# Nanobody mutations at the surface of a DUF5615 protein

Target, a DUF5615 domain-containing protein from a Chloroflexota bacterium: MRFVLDESADARLLPHLNALGHDVTRLGTDYPLGLPDHRVLAVAHEEYRILITNDTDFGELVFHHRQPHSGVILFRLGSYVPLPIRIARLDDVLHRYSDHLEEFLVVTLQRIRVRGAPLR

Starting nanobody (VHH): DVQLVESGGGLVQPGGSLRLSCAASGDISRFNTMGWYRQAPGKQRELVATIHSDIFELYADSVKGRFTISRDNAKNTVYLQMNSLRPEDTAVYYCNAIKYGRGPGKDQYWGQGTLVTVSS

The site comprised target helix residues R39, A42, V43, E46 and E47, loop residues G28 to P32, L35, Y48 and R49, and strand residues R2 and D23. The binder's CDR1 met the helix, CDR2 spanned the helix and the loop around target Y31, and CDR3 lay by target R2 and E47 to R49. Numbering is sequential along each chain and follows no antibody scheme.

All structures were predicted, and the binding outcomes were computed from their interfaces rather than measured. Each design was made from and compared with the template, meaning the best design up to that point.

## The hydrophobic patch and the charged side of the site

I55V shortened a CDR2 residue that lay against target R39, A42, V43 and E46 and made a backbone hydrogen bond to R39. The design was predicted to bind worse. Valine only grazed R39, and binder S53 lost its hydrogen bond to target E46. Isoleucine's extra carbon probably helped seat the loop on the helix.

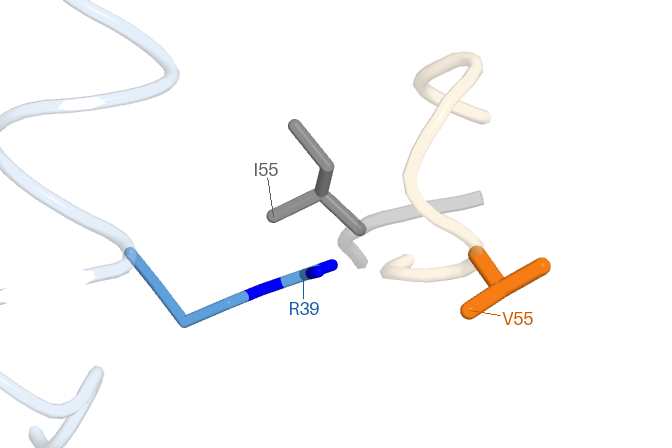
I55V beside target R39, with the old side chain in gray, the new one in orange and the target in blue. The close-ups each come from a single predicted structure, whose polar contacts are dashed; the text goes by what most predictions agree on, which may be fewer bonds.

F56Q put an amide in place of the CDR2 ring that contacted target Y31, P32, L35 and V43. It ranked far lower, and no reliable complex was modelled. A polar side chain was probably a poor partner for this largely hydrophobic patch.

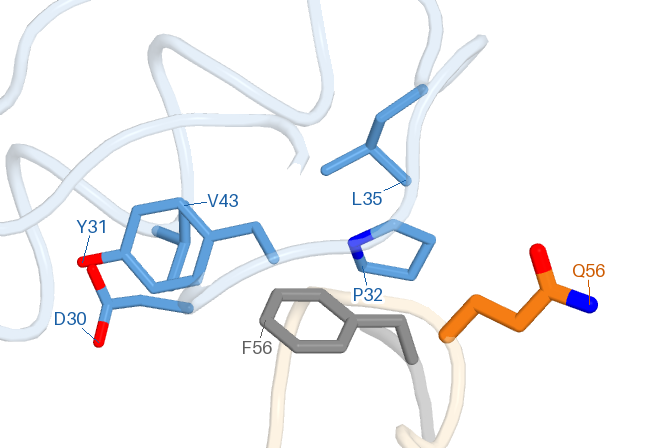
F56Q with target Y31, P32, L35 and V43.

In CDR3, Y100H replaced a tyrosine that rested on target R2 and E47 and hydrogen-bonded to R49. The mutation was predicted to be strongly deleterious. The binder could not be placed with confidence, perhaps because the smaller ring offered less reach and less packing surface.

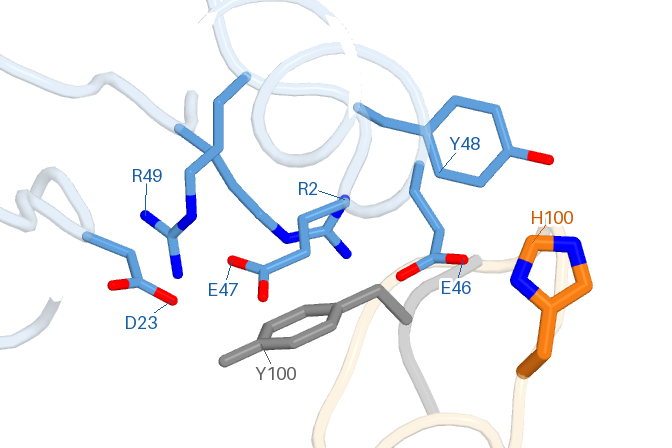
Y100H among target R2, E47, Y48 and R49.

N32D gave a negative charge to a CDR1 residue that hydrogen-bonded to the backbone of target E46. It was expected to reduce affinity. Aspartate still touched E46, but lacked the hydrogen bond and brought two like charges together. Those costs apparently outweighed a new salt bridge between binder R102 and target E102.

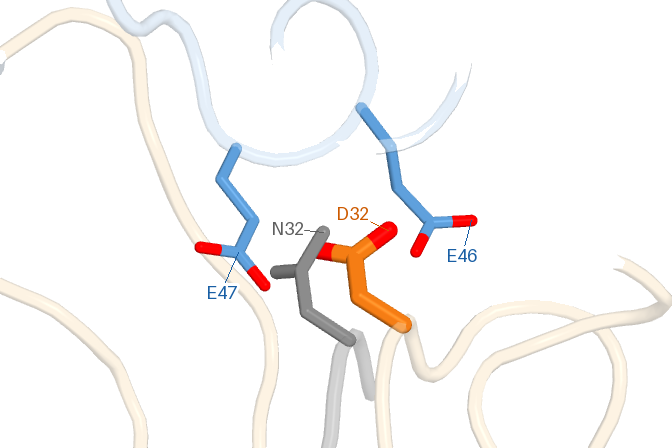
N32D next to target E46 and E47.

## Where CDR2 and CDR3 meet the target loops

F56Y/Y100N/R102K changed the ring on the hydrophobic patch, the tyrosine bonded to target R49 and an arginine lying against target Y48. The design was predicted to bind much worse and had no dependable pose. Losing the ring at 100 was a plausible cause, though the three effects could not be separated.

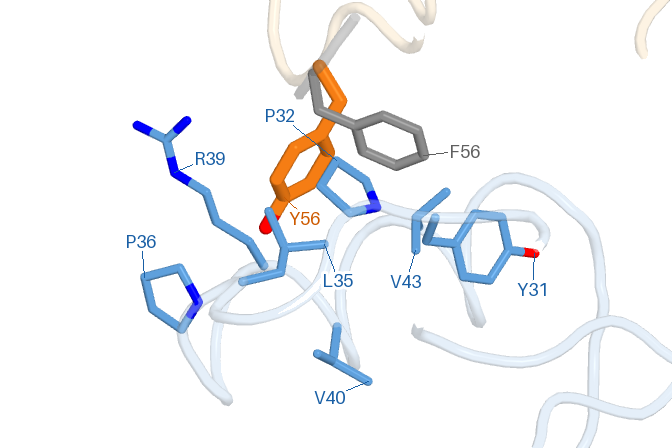
F56Y with target Y31, P32, L35, R39 and V43.

N32M/F56Y/Y100F altered the binder's hydrogen-bond partners for target E46 and R49, along with the ring on the patch. It ranked lower. M32 made no lasting contact, Y56 kept target P32, L35 and V43 but lost Y31, and F100 stayed on target R2 and E47 without bonding to R49. Binder F31 gained contact with target E46, and the salt bridge to target E102 reappeared. These gains may have been too small to offset the lost hydrogen bonds and packing.

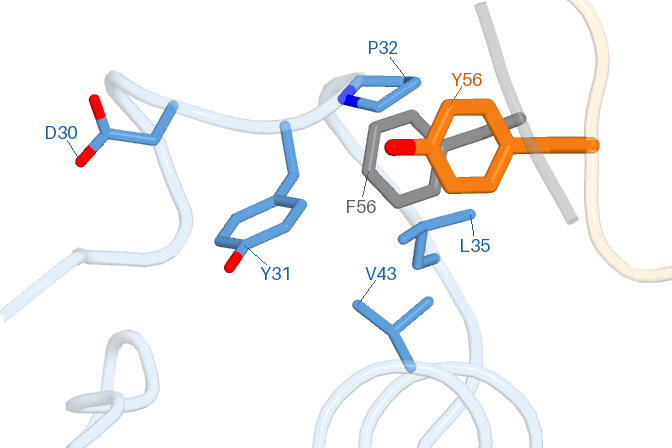
F56Y near target D30, Y31, P32, L35 and V43.

L58F/R102G/G103M replaced a leucine on target D30 and P32, the arginine on target Y48 and a glycine whose backbone bonded to target R2. Together they were predicted to impair binding severely. No trustworthy pose emerged to show why, but moving a glycine within CDR3 could have changed the shapes open to that loop.

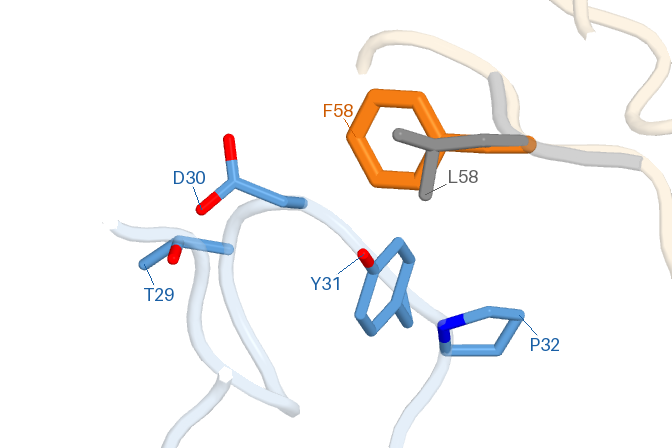
L58F beside target T29, D30, Y31 and P32.

H52Y/F56K/L58D enlarged a histidine that only brushed target D30 and E47, and placed charges at the two positions touching target P32. The design ranked far lower, with its binding mode unresolved. Lysine would be costly to bury in the hydrophobic patch, and aspartate might have been repelled by target D30.

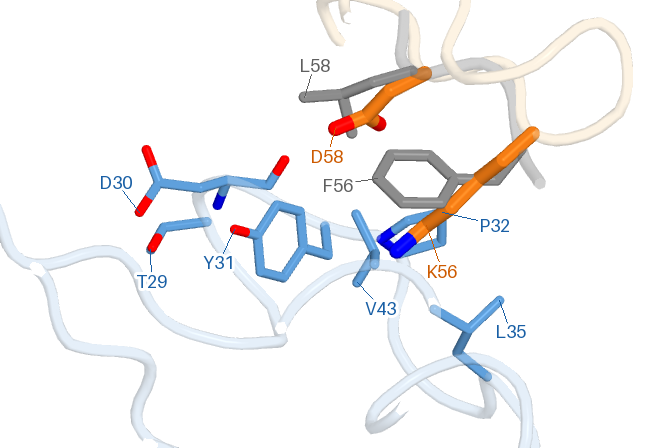
F56K and L58D with target D30, Y31, P32, L35 and V43.

## The helix face and neighboring Y48

S53H replaced the CDR2 serine that hydrogen-bonded to target E46. It was predicted to be deleterious. Histidine made only glancing contact with E46, so it seemed to give up the bond without supplying useful packing in return.

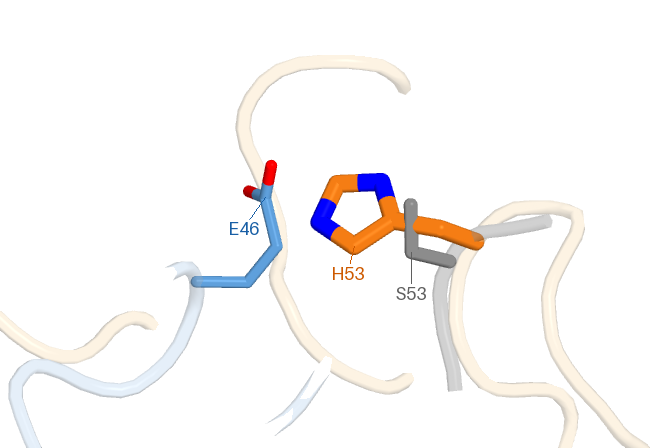
S53H beside target E46.

I55P changed the isoleucine that lay along the helix and bonded to target R39 through its backbone. The mutation was expected to reduce affinity sharply, and the binder's position became uncertain. Proline restricts the backbone and has no amide hydrogen, so it may have distorted the loop as well as removing isoleucine's packing.

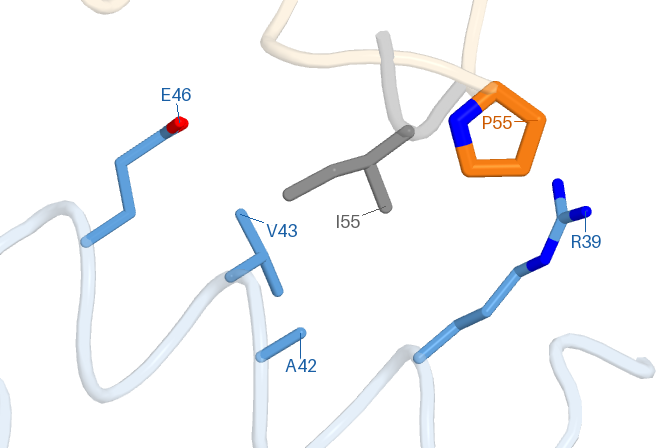
I55P with target R39, A42, V43 and E46.

N32S shortened the residue bonded to the backbone of target E46. This design was predicted to bind much worse. Yet serine kept that hydrogen bond, and binder R102 gained the salt bridge to target E102. The contacts did not explain the result.

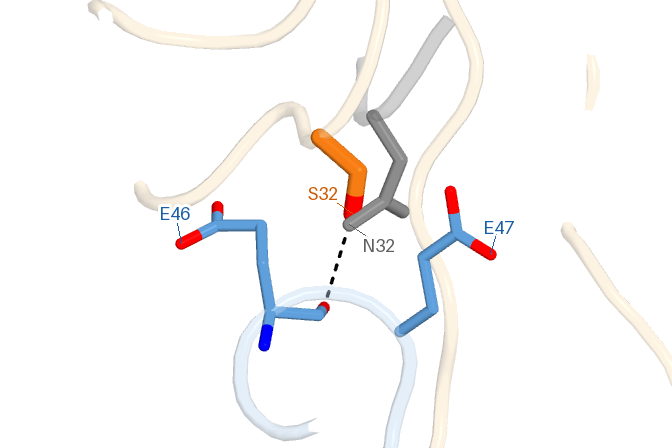
N32S near target E46 and E47.

T33Y/S53R/F56V enlarged a threonine at the fringe of target E47 and the serine bonded to target E46, while shrinking the residue on the hydrophobic patch. It ranked far lower and gave no convincing complex. Crowding against the helix or valine's short reach could have contributed.

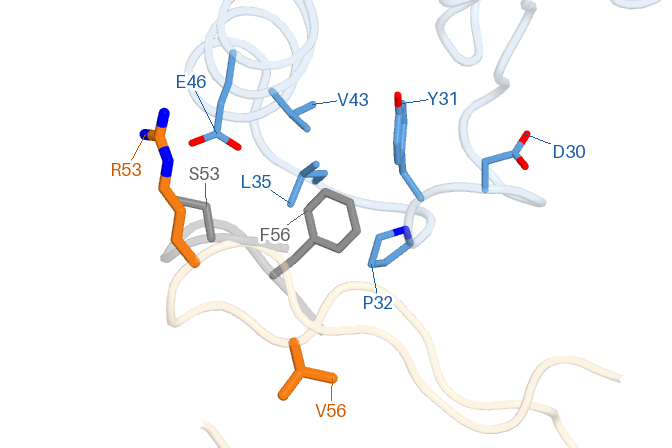
F56V and S53R with target Y31, P32, L35, V43 and E46.

R102W exchanged the CDR3 arginine resting on target Y48 for tryptophan. It was predicted to impair binding greatly, and no pose could be assigned reliably. The position may have favored a flexible, positive side chain over a rigid ring. The starting nanobody was still the template.

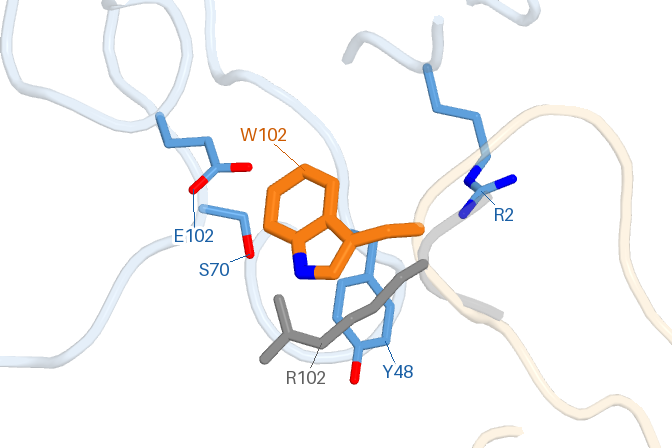
R102W with target R2, Y48, S70 and E102.

## The T29 to P32 loop and the helix glutamates

L58F/G101L/P104G changed the leucine on target D30 and P32, a glycine whose backbone bonded to target R2, and a proline that skimmed R2. The design was predicted to bind better and became the template. F58 covered target T29, D30, Y31 and P32, and binder H52 gained packing on Y31. L101 kept the backbone bond to R2, while binder G103 lost its own. The ring's broader coverage was a plausible benefit, but L58F was never tested alone and had ranked far lower with R102G/G103M.

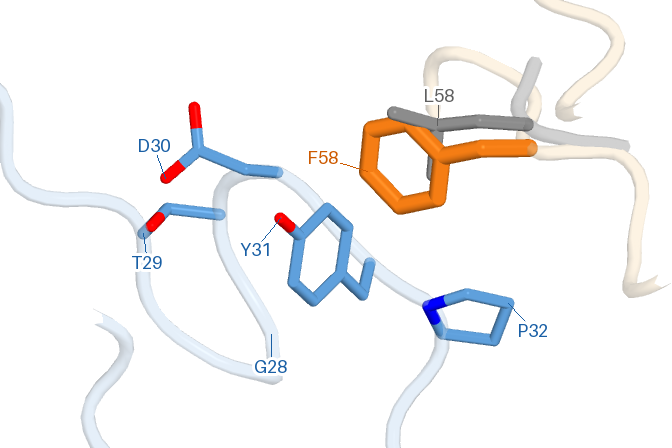
L58F along target G28, T29, D30, Y31 and P32.

S53Q/F56L/Q108D replaced the serine bonded to target E46, the ring on the hydrophobic patch and a CDR3 glutamine with no persistent target contact. The combination was expected to enhance affinity, and all three mutations were carried forward. Q53 lay against E46, and binder N32 gained a further hydrogen bond to that glutamate. L56 retained target Y31 and V43 but gave up P32 and L35, while D108 still made no regular contact. A better fit around E46 may have helped, with leucine preserving enough hydrophobic packing, though no single mutation could be credited.

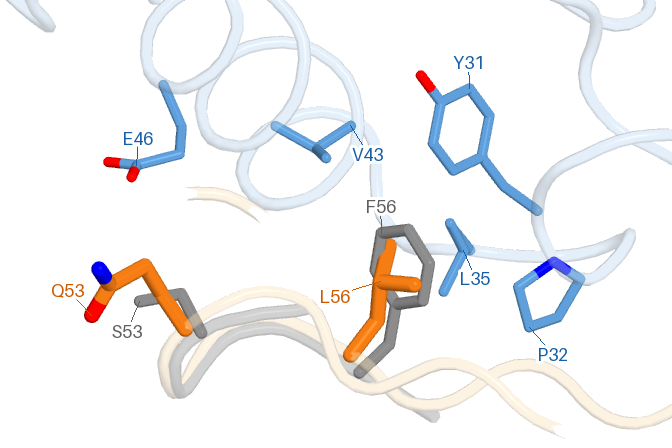
F56L and S53Q with target Y31, P32, L35, V43 and E46.

T33L/F58V/G104Q changed the ring spanning target T29 to P32 and two residues in marginal contact with target E47 and R2, respectively. It was predicted to be highly deleterious, leaving no well-defined pose. Valine probably covered less of the target loop, and replacing the glycine may have constrained CDR3.

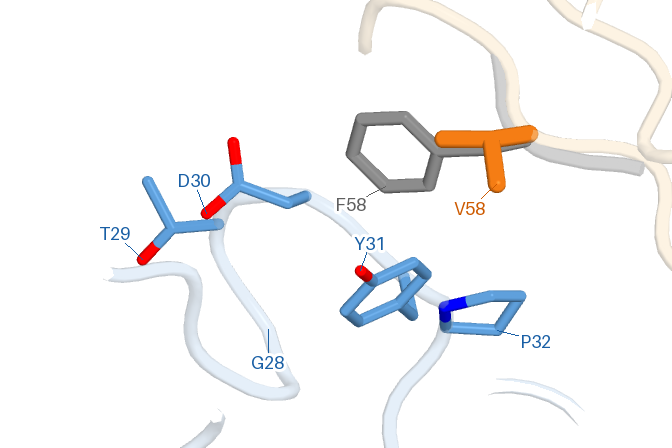
F58V beside target G28 to P32.

T33V/Y100N/L101K altered the threonine near target E47, the tyrosine bonded to target R49 and the leucine whose backbone held target R2. The design ranked far below the template, and its placement was unreliable. As in the other designs that put asparagine or histidine at 100, the loss of a large aromatic surface was a likely contributor. Lysine also added positive charge near R2.

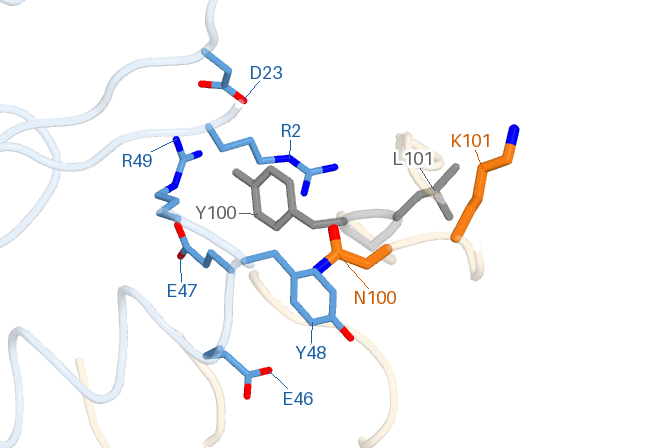
Y100N and L101K among target R2, D23, E47, Y48 and R49.

T33V alone swapped a hydroxyl for a methyl group on the residue that scarcely reached target E47. It was predicted to improve binding and gave the new template. Valine packed against E47, probably because a nonpolar group of similar size suited the carbon portion of the glutamate. This suggested that the preceding loss had come from Y100N, L101K or both.

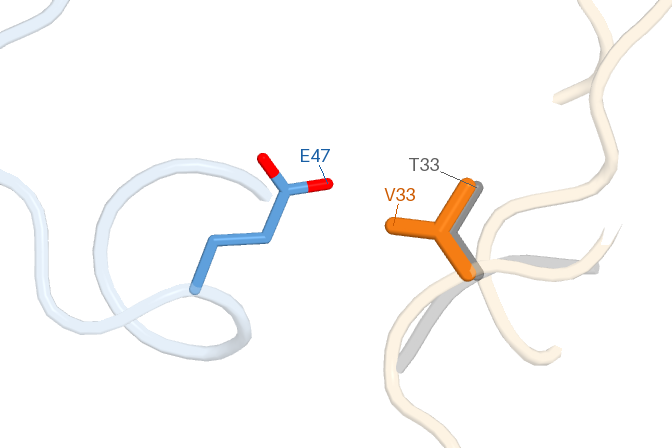
T33V next to target E47.

H52I/L56F/F58K changed three CDR2 residues. By then H52 contacted target Y31 and V43 and hydrogen-bonded to E47, L56 shared Y31 and V43, and F58 covered target T29 to P32. The design was predicted to bind far worse, yielded no credible pose and was not kept. Since phenylalanine had been accommodated at 56 in earlier templates, the loss of the histidine's bond or of the ring at 58 was the likelier cause.

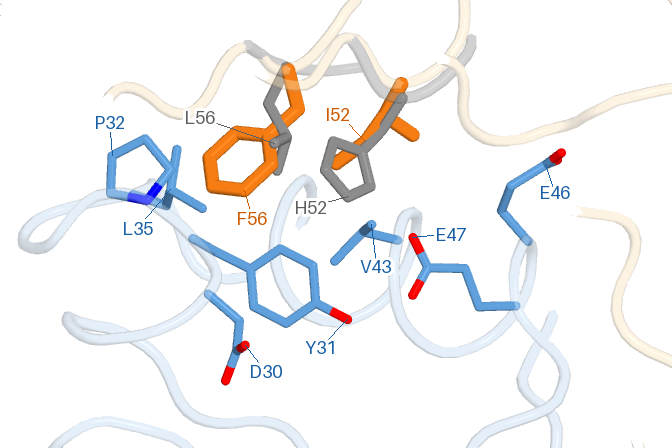
H52I and L56F with target Y31, P32, L35, V43 and E47.

## The whole interface

The best design carried T33V/S53Q/F56L/L58F/G101L/P104G/Q108D. It ranked far higher than the starting nanobody, and its interface was predicted with confidence.

Its sequence: DVQLVESGGGLVQPGGSLRLSCAASGDISRFNVMGWYRQAPGKQRELVATIHQDILEFYADSVKGRFTISRDNAKNTVYLQMNSLRPEDTAVYYCNAIKYLRGGGKDDYWGQGTLVTVSS

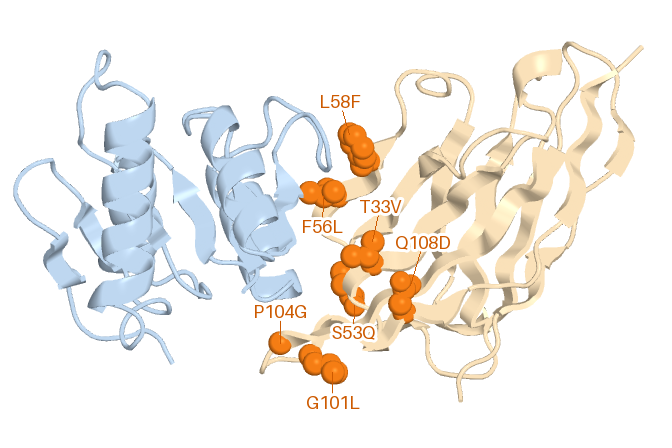
The final complex, with the target in pale blue, the binder in pale orange and side chains that differ from the start as orange spheres.

The predictions favored a hydrophobic CDR2 face, with isoleucine at binder position 55 against the helix, leucine at 56 on target Y31 and V43, and phenylalanine at 58 across target T29 to P32. Around the helix glutamates, they favored a mix of hydrogen bonds and packing: binder N32 and Q53 on target E46, and binder H52 and V33 on target E47. In CDR3, they favored Y100, which offered both an aromatic ring and a hydrogen bond to target R49, together with R102 on target Y48 and backbone bonds from binder positions 101 and 105 to target R2.

The clearest binder changes to avoid, each predicted to be deleterious alone, were valine or proline at 55, glutamine at 56, aspartate or serine at 32, histidine at 53 or 100, and tryptophan at 102. On the weaker evidence of combined mutations, the predictions also disfavored charged residues or valine at 56 and 58, bulky residues at 33, and asparagine at 100.